Client: A leucine on a target loop lies against both helices of my 66-residue minibinder. The target is a YARHG domain-containing protein from Litoreibacter, possibly just one domain.

Target sequence: MKYLTLLLIALIPLPALADDPCADLWWSRNHLFDQAGYCFASPLGQSAFYNGDCTTSTAPTLSPGATNTVSAIREEEARWGCDVDTNNTYLDLDRIDLRRKLVDVAVNDGLESSCLGYRGADIAVFAGANEQTAQIGRIRAGDTIGLAHYSMFEGWQFVSYGSVDSGSPSPLLGWVNVDFWAQCEAVAG

Starting binder: SSMERFARQLRERLRPILKPWVRSGDFASARASIERYRRRFSEVARDEPALVAEFDAFLDEQEARI

Modelled complex:
Amino acid sequence: MKYLTLLLIALIPLPALADDPCADLWWSRNHLFDQAGYCFASPLGQSAFYNGDCTTSTAPTLSPGATNTVSAIREEEARWGCDVDTNNTYLDLDRIDLRRKLVDVAVNDGLESSCLGYRGADIAVFAGANEQTAQIGRIRAGDTIGLAHYSMFEGWQFVSYGSVDSGSPSPLLGWVNVDFWAQCEAVAG
Amino acid sequence: SSMERFARQLRERLRPILKPWVRSGDFASARASIERYRRRFSEVARDEPALVAEFDAFLDEQEARI
């Protein structure tokens, strides 16, 4: 029965391809402006967001949570020295279709950590940092949960997640209000 | 401030991440993670040296347990 010893190697995770922090920060900030009806003038803004239903070419009114998040994102963009070229029509950012469903956004922090083999009870995943927002998914036992953002909303975290069979990086995104770190088979990061 | 919030969330994240490495004796992974957090926070919070010093003290405390 020498074949059982070969199973110890199988679960070395491949390095995840992280989203570019500047692309994430730029998109996340402008998603909040888009939700508020901002009319984008740049080629990138028009390509990344739908301008056909916009209502204002000047700074829109944002909720207090969105205002705080925009302020934090602008500080982070400055600290990274971000220079997203808005004359392009392409943004190197994954999962934009999923991101369009979000009500709230988080701040890319340039650090990635993962919970591998989550083993707790199912976690409801929401479109925003509030249980009144749409439930857009669910984290289940066996899933990988990635954390690469910090939150302007107390008690809430923005995560990537998915089964190990869904590929790397974890394909789904959303907001959770449950601490999952105590229930990981392994960690990376 | 947003930097104080970020520092708190990094500390809350790092504690549980280090625990399984220290428990299993994988001190190389633990030290690598501590140094990644040290470098990242010192770059982000370079205009707030008191916050950097507090965060470095937290990291030194974690490293001392290895």
């Amino acid at each position: 029965m020498k074949y059982l010893t070969l199973l110890l190697i199988a679960l070395i995770p491949l390095p995840a391809l992280a989203d570019d922090p500047c692309a994430d920060l730029w998109w996340s900030r402008n998603h909040l402006f888009d939700q508020a009806g901002y009319c984008f003038a740049s080629p990138l803004g028009q390509s990344a967001f739908y301008n056909g239903d916009c209502t204002t070419s000047t700074a829109p009114t944002l909720s207090p949570g969105a205002t705080n998040t925009v302020s934090a994102i602008r500080e982070e963009e400055a600290r990274w020295g971000c220079d997203v070229d808005t004359n392009n029509t392409y943004l190197d950012l994954d999962r934009i279709d999923l991101r369009r469903k979000l009500v709230d956004v988080a701040v890319n922090d340039g650090l990635e950590s993962s919970c591998l083999g989550y083993r707790g009870a199912d976690i409801a995943v929401f479109a925003g940092a509030n249980e009144q927002t749409a439930q857009i998914g669910r984290i289940r036992a066996g899933d990988t949960i990635g954390l690469a953002h910090y939150s302007m909303f107390e008690g809430w975290q923005f995560v990537s997640y998915g089964s190990v069979d869904s590929g790397s990086p974890s394909p789904l995104l959303g907001w959770v209000n449950v601490d999952f770190w105590a229930q990981c088979e392994a960690v990376a990061g | 401030s947003s930097m104080e919030r970020f520092a708190r969330q990094l500390r809350e994240r790092l504690r549980p991440i280090l625990k399984p490495w220290v428990r299993s004796g994988d001190f190389a992974s633990a030290r690598a993670s501590i140094e990644r957090y040290r470098r990242r926070f010192s770059e982000v919070a370079r205009d707030e040296p008191a916050l950097v010093a507090e965060f470095d003290a937290f990291l030194d405390e974690q490293e001392a347990r290895i």

Consultant: Every structure and binding outcome we discuss is a computational prediction, not a measurement. Each trial is compared with the parent sequence, the best design so far.

Client: The first trial is p.Leu10Asn, in helix 1, where Leu10 touches that target leucine, Leu111. Should I worry about binding?

Consultant: Yes, it is predicted to worsen greatly. No reliable pose emerges, but a polar amide probably makes a poor partner for leucine.

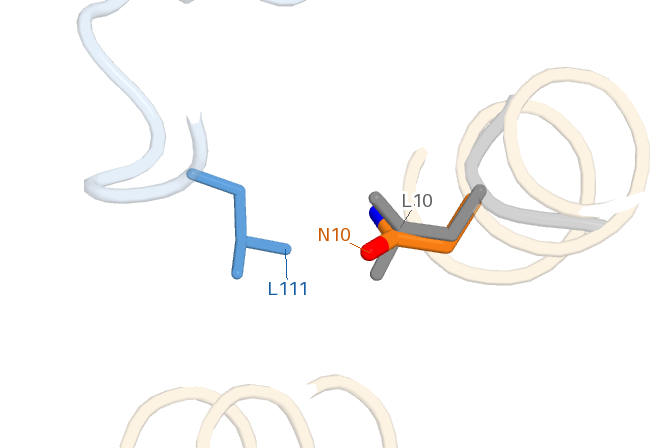
The p.Leu10Asn variant overlaid on the parent pose, with the old side chain gray, the new one orange and target Leu111 blue. In every panel, a dashed line is a polar contact in that particular model; the discussion ignores those that don't recur across predictions.

Client: In helix 1, Pro16 rests on target Trp181. Should p.Pro16Gly bind worse than the parent sequence?

Consultant: No, it should bind far better, and it is carried forward. Gly16 only grazes Trp181, but binder Arg13 now reaches that ring, and Ile17 meets target Ser113 and Val187. Removing proline may let the helix settle closer.

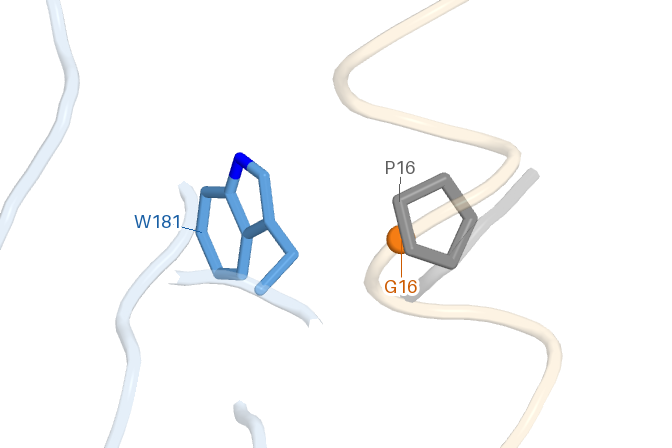
The p.Pro16Gly mutation beside target Trp181.

Client: Is binding lower or higher after p.Leu10Ile/p.Arg36Gln? Both original residues touch target Leu111, and Arg36, in helix 2, hydrogen-bonds to the target backbone at Glu112 and Gly189.

Consultant: Much lower, by prediction. Ile10 still touches Leu111, while Gln36 merely rests on Gly189, and binder Arg5 and Arg8 lose their salt bridges to target Glu154. The missing backbone bonds may matter, but neither mutation is isolated.

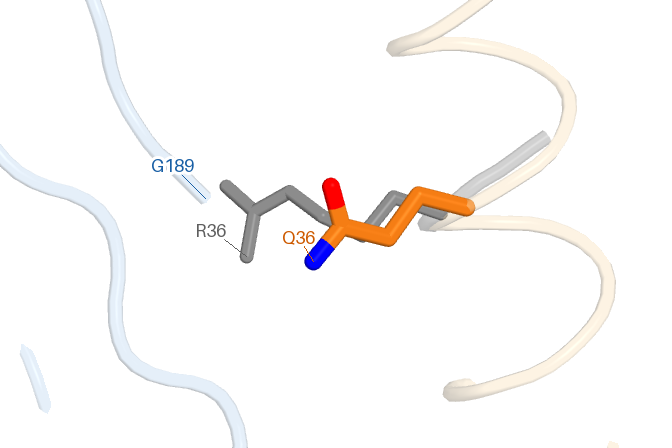
The p.Arg36Gln mutation near target Gly189, with the old binder overlaid on the new pose.

Client: What consequence does p.Arg13Tyr/p.Gly16Met have? In helix 1, Arg13 forms a salt bridge with target Asp109, bonds to the His149 backbone and touches Ser113, Leu147 and Trp181, which Gly16 skims.

Consultant: Predicted binding becomes far weaker, with no dependable pose. Lost charge pairing or added bulk could each be responsible.

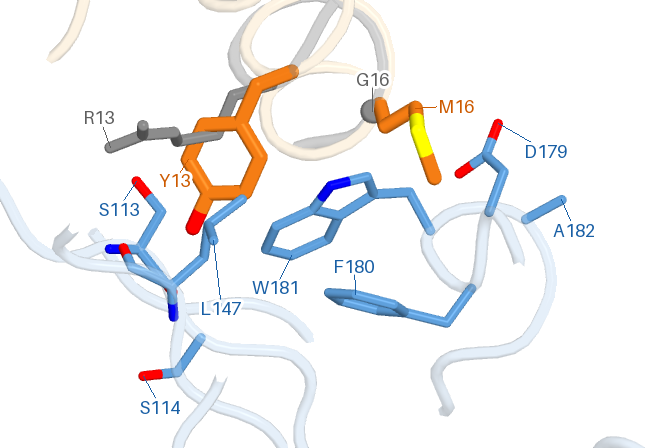
The p.Arg13Tyr/p.Gly16Met variant overlaid on the parent pose near target Ser113, Leu147 and Trp181.

Client: In helix 2, Tyr37 lies against target Leu111 and hydrogen-bonds to Ser113. Should I worry about p.Tyr37His?

Consultant: No, it seems to leave predicted binding alone, and Tyr37 stays. His37 only brushes target Leu111 and Gly189, so the tyrosine's hydrogen bond appears dispensable.

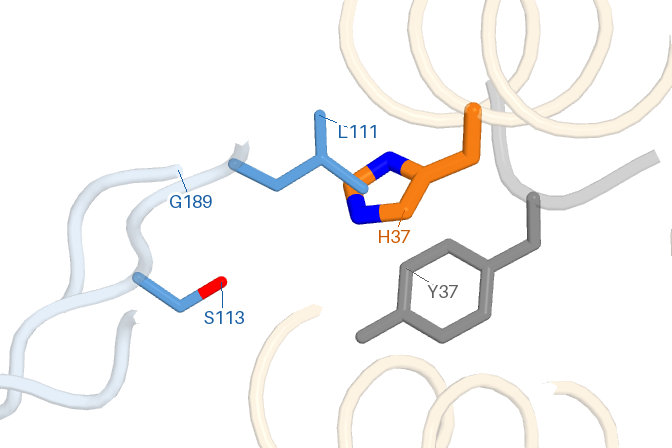
The p.Tyr37His mutation with target Leu111, Ser113 and Gly189.

Client: Phe6, in helix 1, sits against target Asp109 and Tyr150. Should p.Phe6Met bind worse?

Consultant: No, it is expected to bind better and joins the parent sequence. Met6 keeps both contacts, while binder Ser2 gains target Ala72 and binder Arg5 gains Tyr150. A flexible chain may help its neighbours fit.

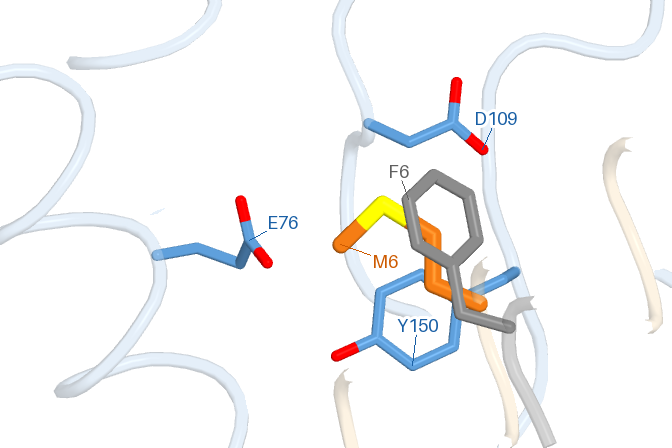
The p.Phe6Met mutation with target Glu76, Asp109 and Tyr150.

Client: Is binding lower or higher after p.Ser2His/p.Arg40His? Ser2, in helix 1, touches target Ala72 and bonds to Glu75. Arg40, in helix 2, leans on target Trp80 and Leu111.

Consultant: Higher in the predictions, so both are kept. His2 lies along the target helix at Ser71, Ala72 and Glu75, hydrogen-bonding to Ser71. His40 bonds to the backbone of target Asp109 and touches Gly110 and Leu111. Rings that both pack and bond may suit these sites, though the credit cannot be divided.

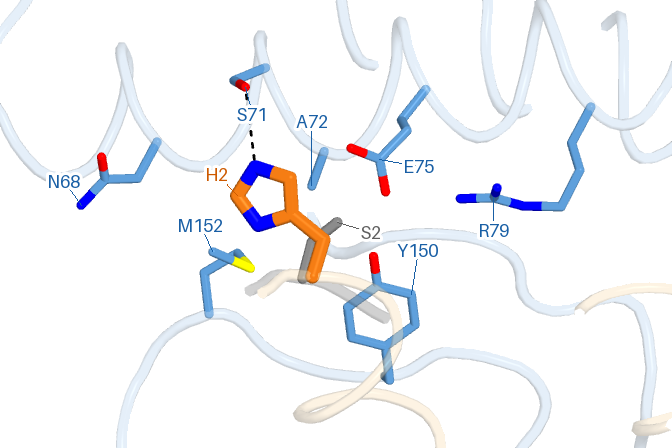
The p.Ser2His mutation near target Ser71, Ala72 and Glu75.

Client: What does p.Met3His/p.Arg13Tyr do? Met3, in helix 1, touches target Arg79. Arg13 pairs with target Asp109 and now bonds to the backbones of Leu111, Leu147 and His149.

Consultant: Modelled binding becomes much weaker, and no trustworthy pose remains. Tyr13 features in both this loss and an earlier one, which suggests arginine's network matters, although each trial includes another mutation.

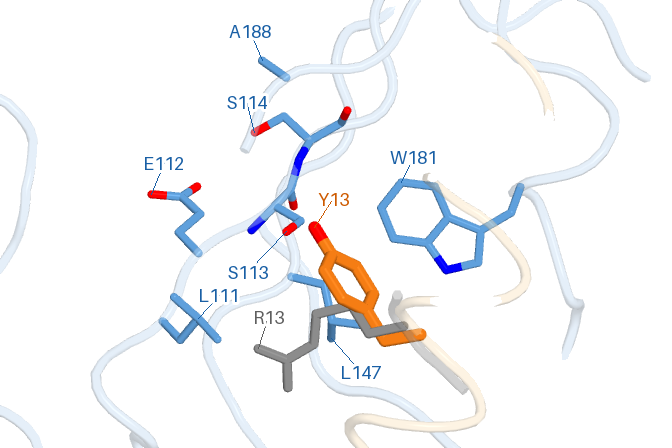
The p.Arg13Tyr mutation overlaid on the parent pose near target Leu111, Ser113 and Leu147.

Client: Met6 now touches target Glu76, Asp109 and Tyr150. Is p.Met6Val cause for concern?

Consultant: Yes, binding is predicted to fall sharply. Of those partners, Val6 keeps only Tyr150. It is probably too short to span the site, and its branching suits helices less well.

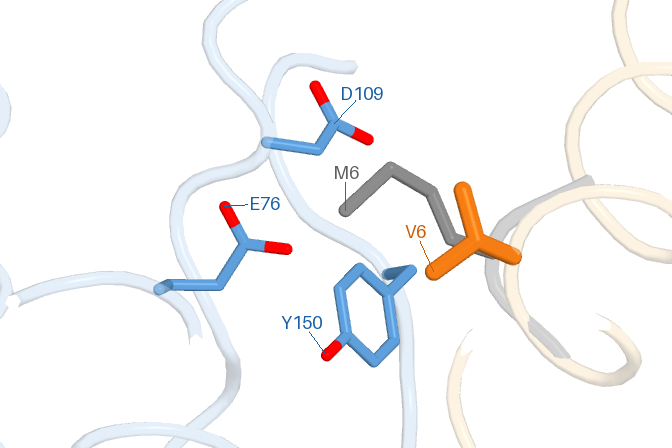
The p.Met6Val mutation with target Glu76, Asp109 and Tyr150.

Client: Should p.Arg13Asn/p.Ser33Asp bind worse than the parent sequence? Arg13 holds its salt bridge and backbone bonds, while Ser33, in helix 2, bonds to the backbone of target Gly189.

Consultant: Yes, far worse, as computed. Asn13 retains only target Leu147, and Asp33 has no stable contact. Asparagine lacks arginine's reach and charge, and aspartate may be repelled by the target chain's terminal carboxylate. Either could contribute.

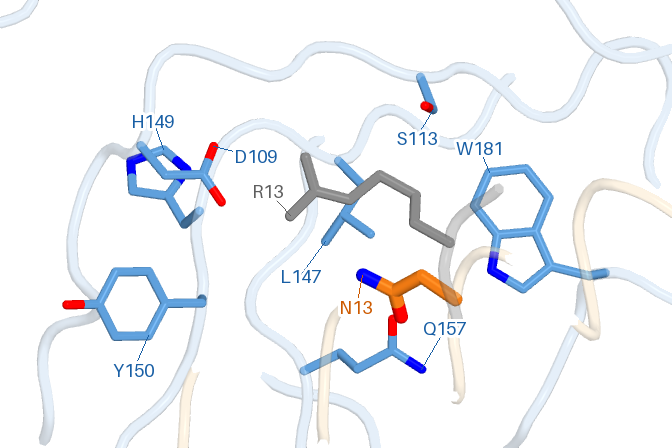
The p.Arg13Asn mutation near target Asp109, Leu147 and His149.

Client: Is binding lower or higher with p.Met3Arg/p.Gln9Trp? Met3 rests on target Arg79. Gln9, also in helix 1, touches target Tyr150 and Ser151, bonding to the latter's backbone.

Consultant: Predicted binding is lower. Arg3 leaves Arg79 and just grazes target Glu75. Trp9 keeps glutamine's contacts and adds target Trp156 and Gln157. Repulsion between the arginines or crowding by tryptophan might outweigh that extra contact.

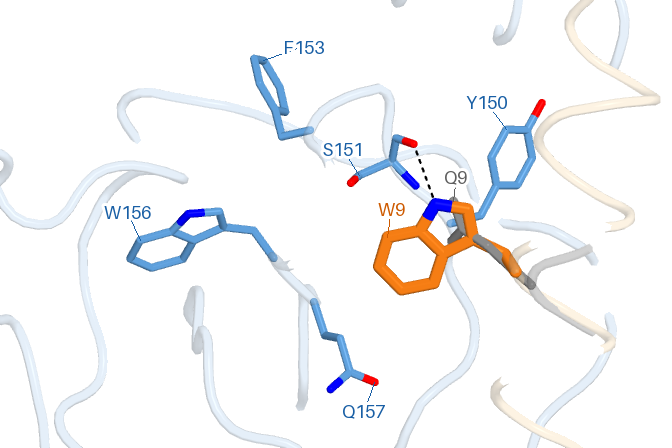
The p.Gln9Trp mutation with target Tyr150, Ser151, Trp156 and Gln157.

Client: What follows from p.Tyr37Lys, given Tyr37's contacts with target Leu111 and Ser113?

Consultant: Binding is expected to weaken. Lys37 touches Leu111 without bonding to Ser113, and binder Arg13 loses backbone bonds to target Leu111 and Leu147. Histidine also lacks the Ser113 bond yet is tolerated, so the lost ring or added charge is the likelier cause.

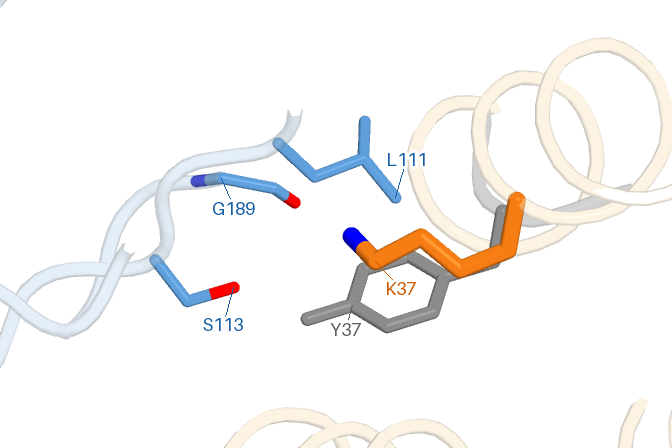
The p.Tyr37Lys mutation with target Leu111, Ser113 and Gly189.

Client: Trp21, late in helix 1, sits on target Val187. Should p.Trp21Tyr worry me?

Consultant: No, modelled binding is about the same, and Trp21 stays. Tyr21 keeps that contact and adds hydrogen bonds to the target backbone at Val187 and Gly189. These may simply replace bonds to water.

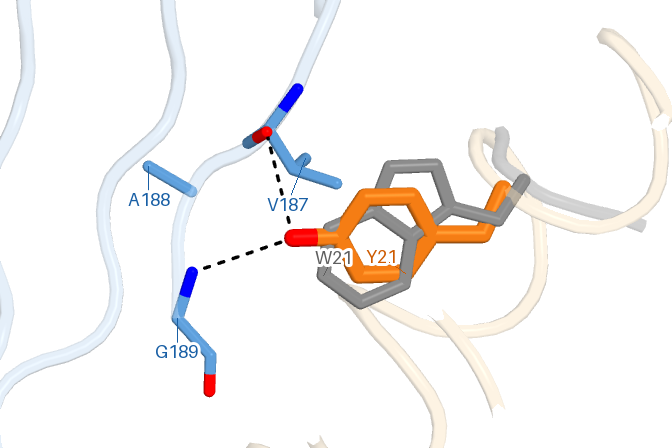
The p.Trp21Tyr mutation with target Val187, Ala188 and Gly189.

Client: Val44, in helix 2, scarcely reaches target Arg79. Should p.Val44Ile bind worse?

Consultant: No, it is predicted to roughly match the parent sequence, which stands. Ile44 also makes only glancing contact, so this position seems peripheral.

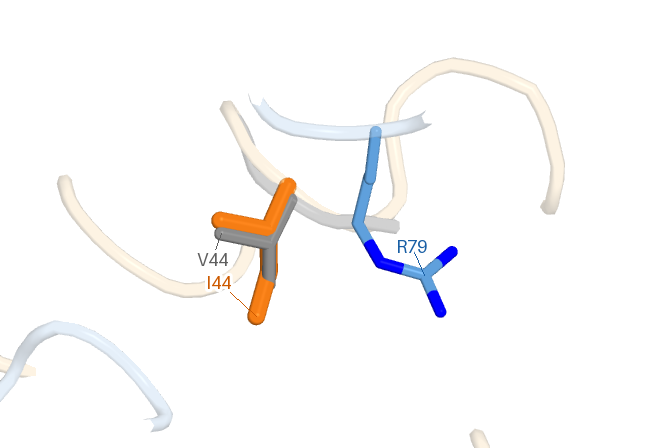
The p.Val44Ile mutation beside target Arg79.

Client: Is binding lower or higher after p.Arg5Gly? In helix 1, Arg5 lies across target Tyr150 and Met152, bonds to the Ser151 backbone and pairs with Glu154.

Consultant: Far lower, by prediction. Gly5 holds no lasting contact with the target. Losing both packing and charge pairing probably explains it, and glycine may also loosen the helix here.

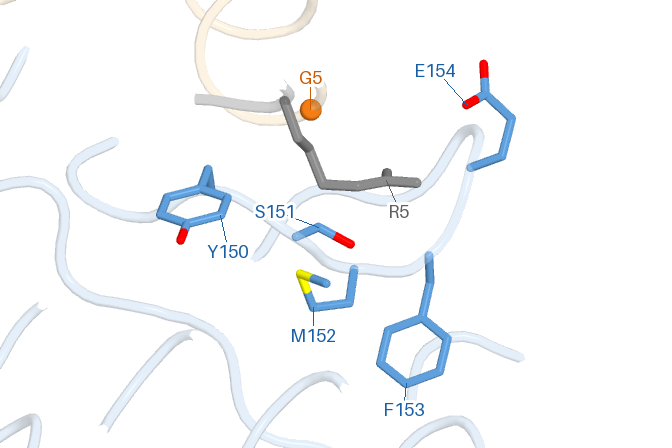
The p.Arg5Gly mutation near target Tyr150, Ser151, Met152 and Glu154.

Client: What consequence does p.Leu10Lys/p.Arg36Ser have? Leu10 now only brushes target Asp109 and Leu111. Arg36 touches target Leu111 and Gly189 and bonds to the Glu112 backbone.

Consultant: Computed binding becomes far weaker. Lys10 gains a salt bridge to Asp109, but Ser36 hardly reaches Leu111. Lysine may compete with binder Arg13 for that aspartate, or serine may be too short. The trial cannot separate these effects.

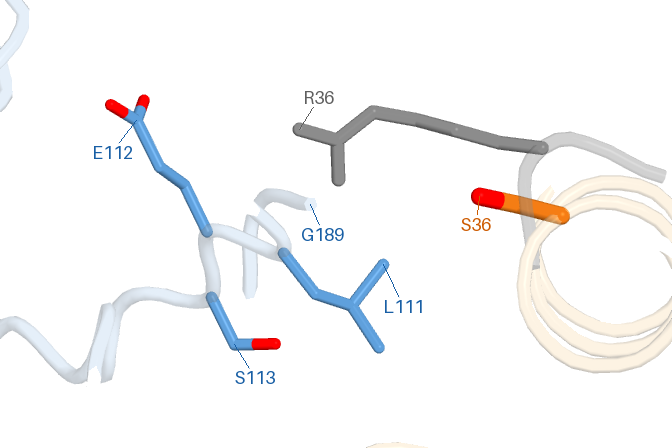
The p.Arg36Ser mutation near target Leu111, Glu112 and Gly189.

Client: Which design comes out best overall?

Consultant: The one carrying p.Ser2His/p.Phe6Met/p.Pro16Gly/p.Arg40His. It is predicted to bind far better than the starting binder, with a confidently modelled interface.

Final sequence: SHMERMARQLRERLRGILKPWVRSGDFASARASIERYRRHFSEVARDEPALVAEFDAFLDEQEARI

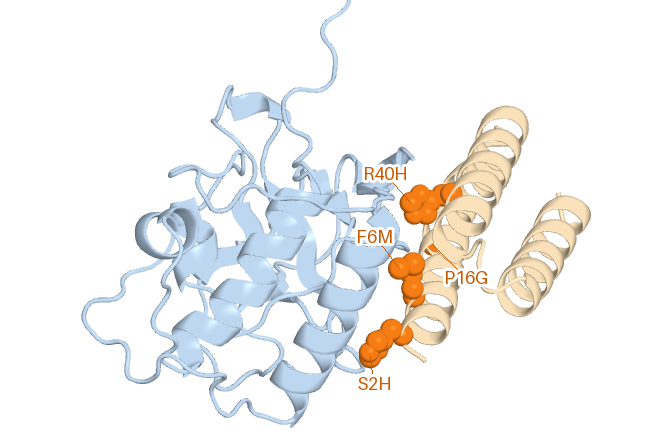
The whole final complex, with the target pale blue, the binder pale orange and side chains that differ from the start as orange spheres.

Client: So what does this target want from a binder?

Consultant: Along helix 1, the predictions favor arginine at 5, spanning the target loop from Tyr150 to Glu154, and a long, flexible methionine at 6. They also favor arginine at 13, facing target Asp109 and nearby backbone, though that evidence comes from paired mutations. Glycine does far better than proline at 16, beside target Trp181, and either tryptophan or tyrosine serves at 21.

Around target Leu111, they favor leucine at 10, a ring at 37 and probably arginine at 36. Histidines at 2 and 40 are favored as a pair, as is keeping Met3 with Gln9.

The predictions argue against shortening positions 5 and 6, and against asparagine at 10 or lysine at 37. An added hydrogen bond or salt bridge does not guarantee better predicted binding, so check what each mutation costs its neighbours.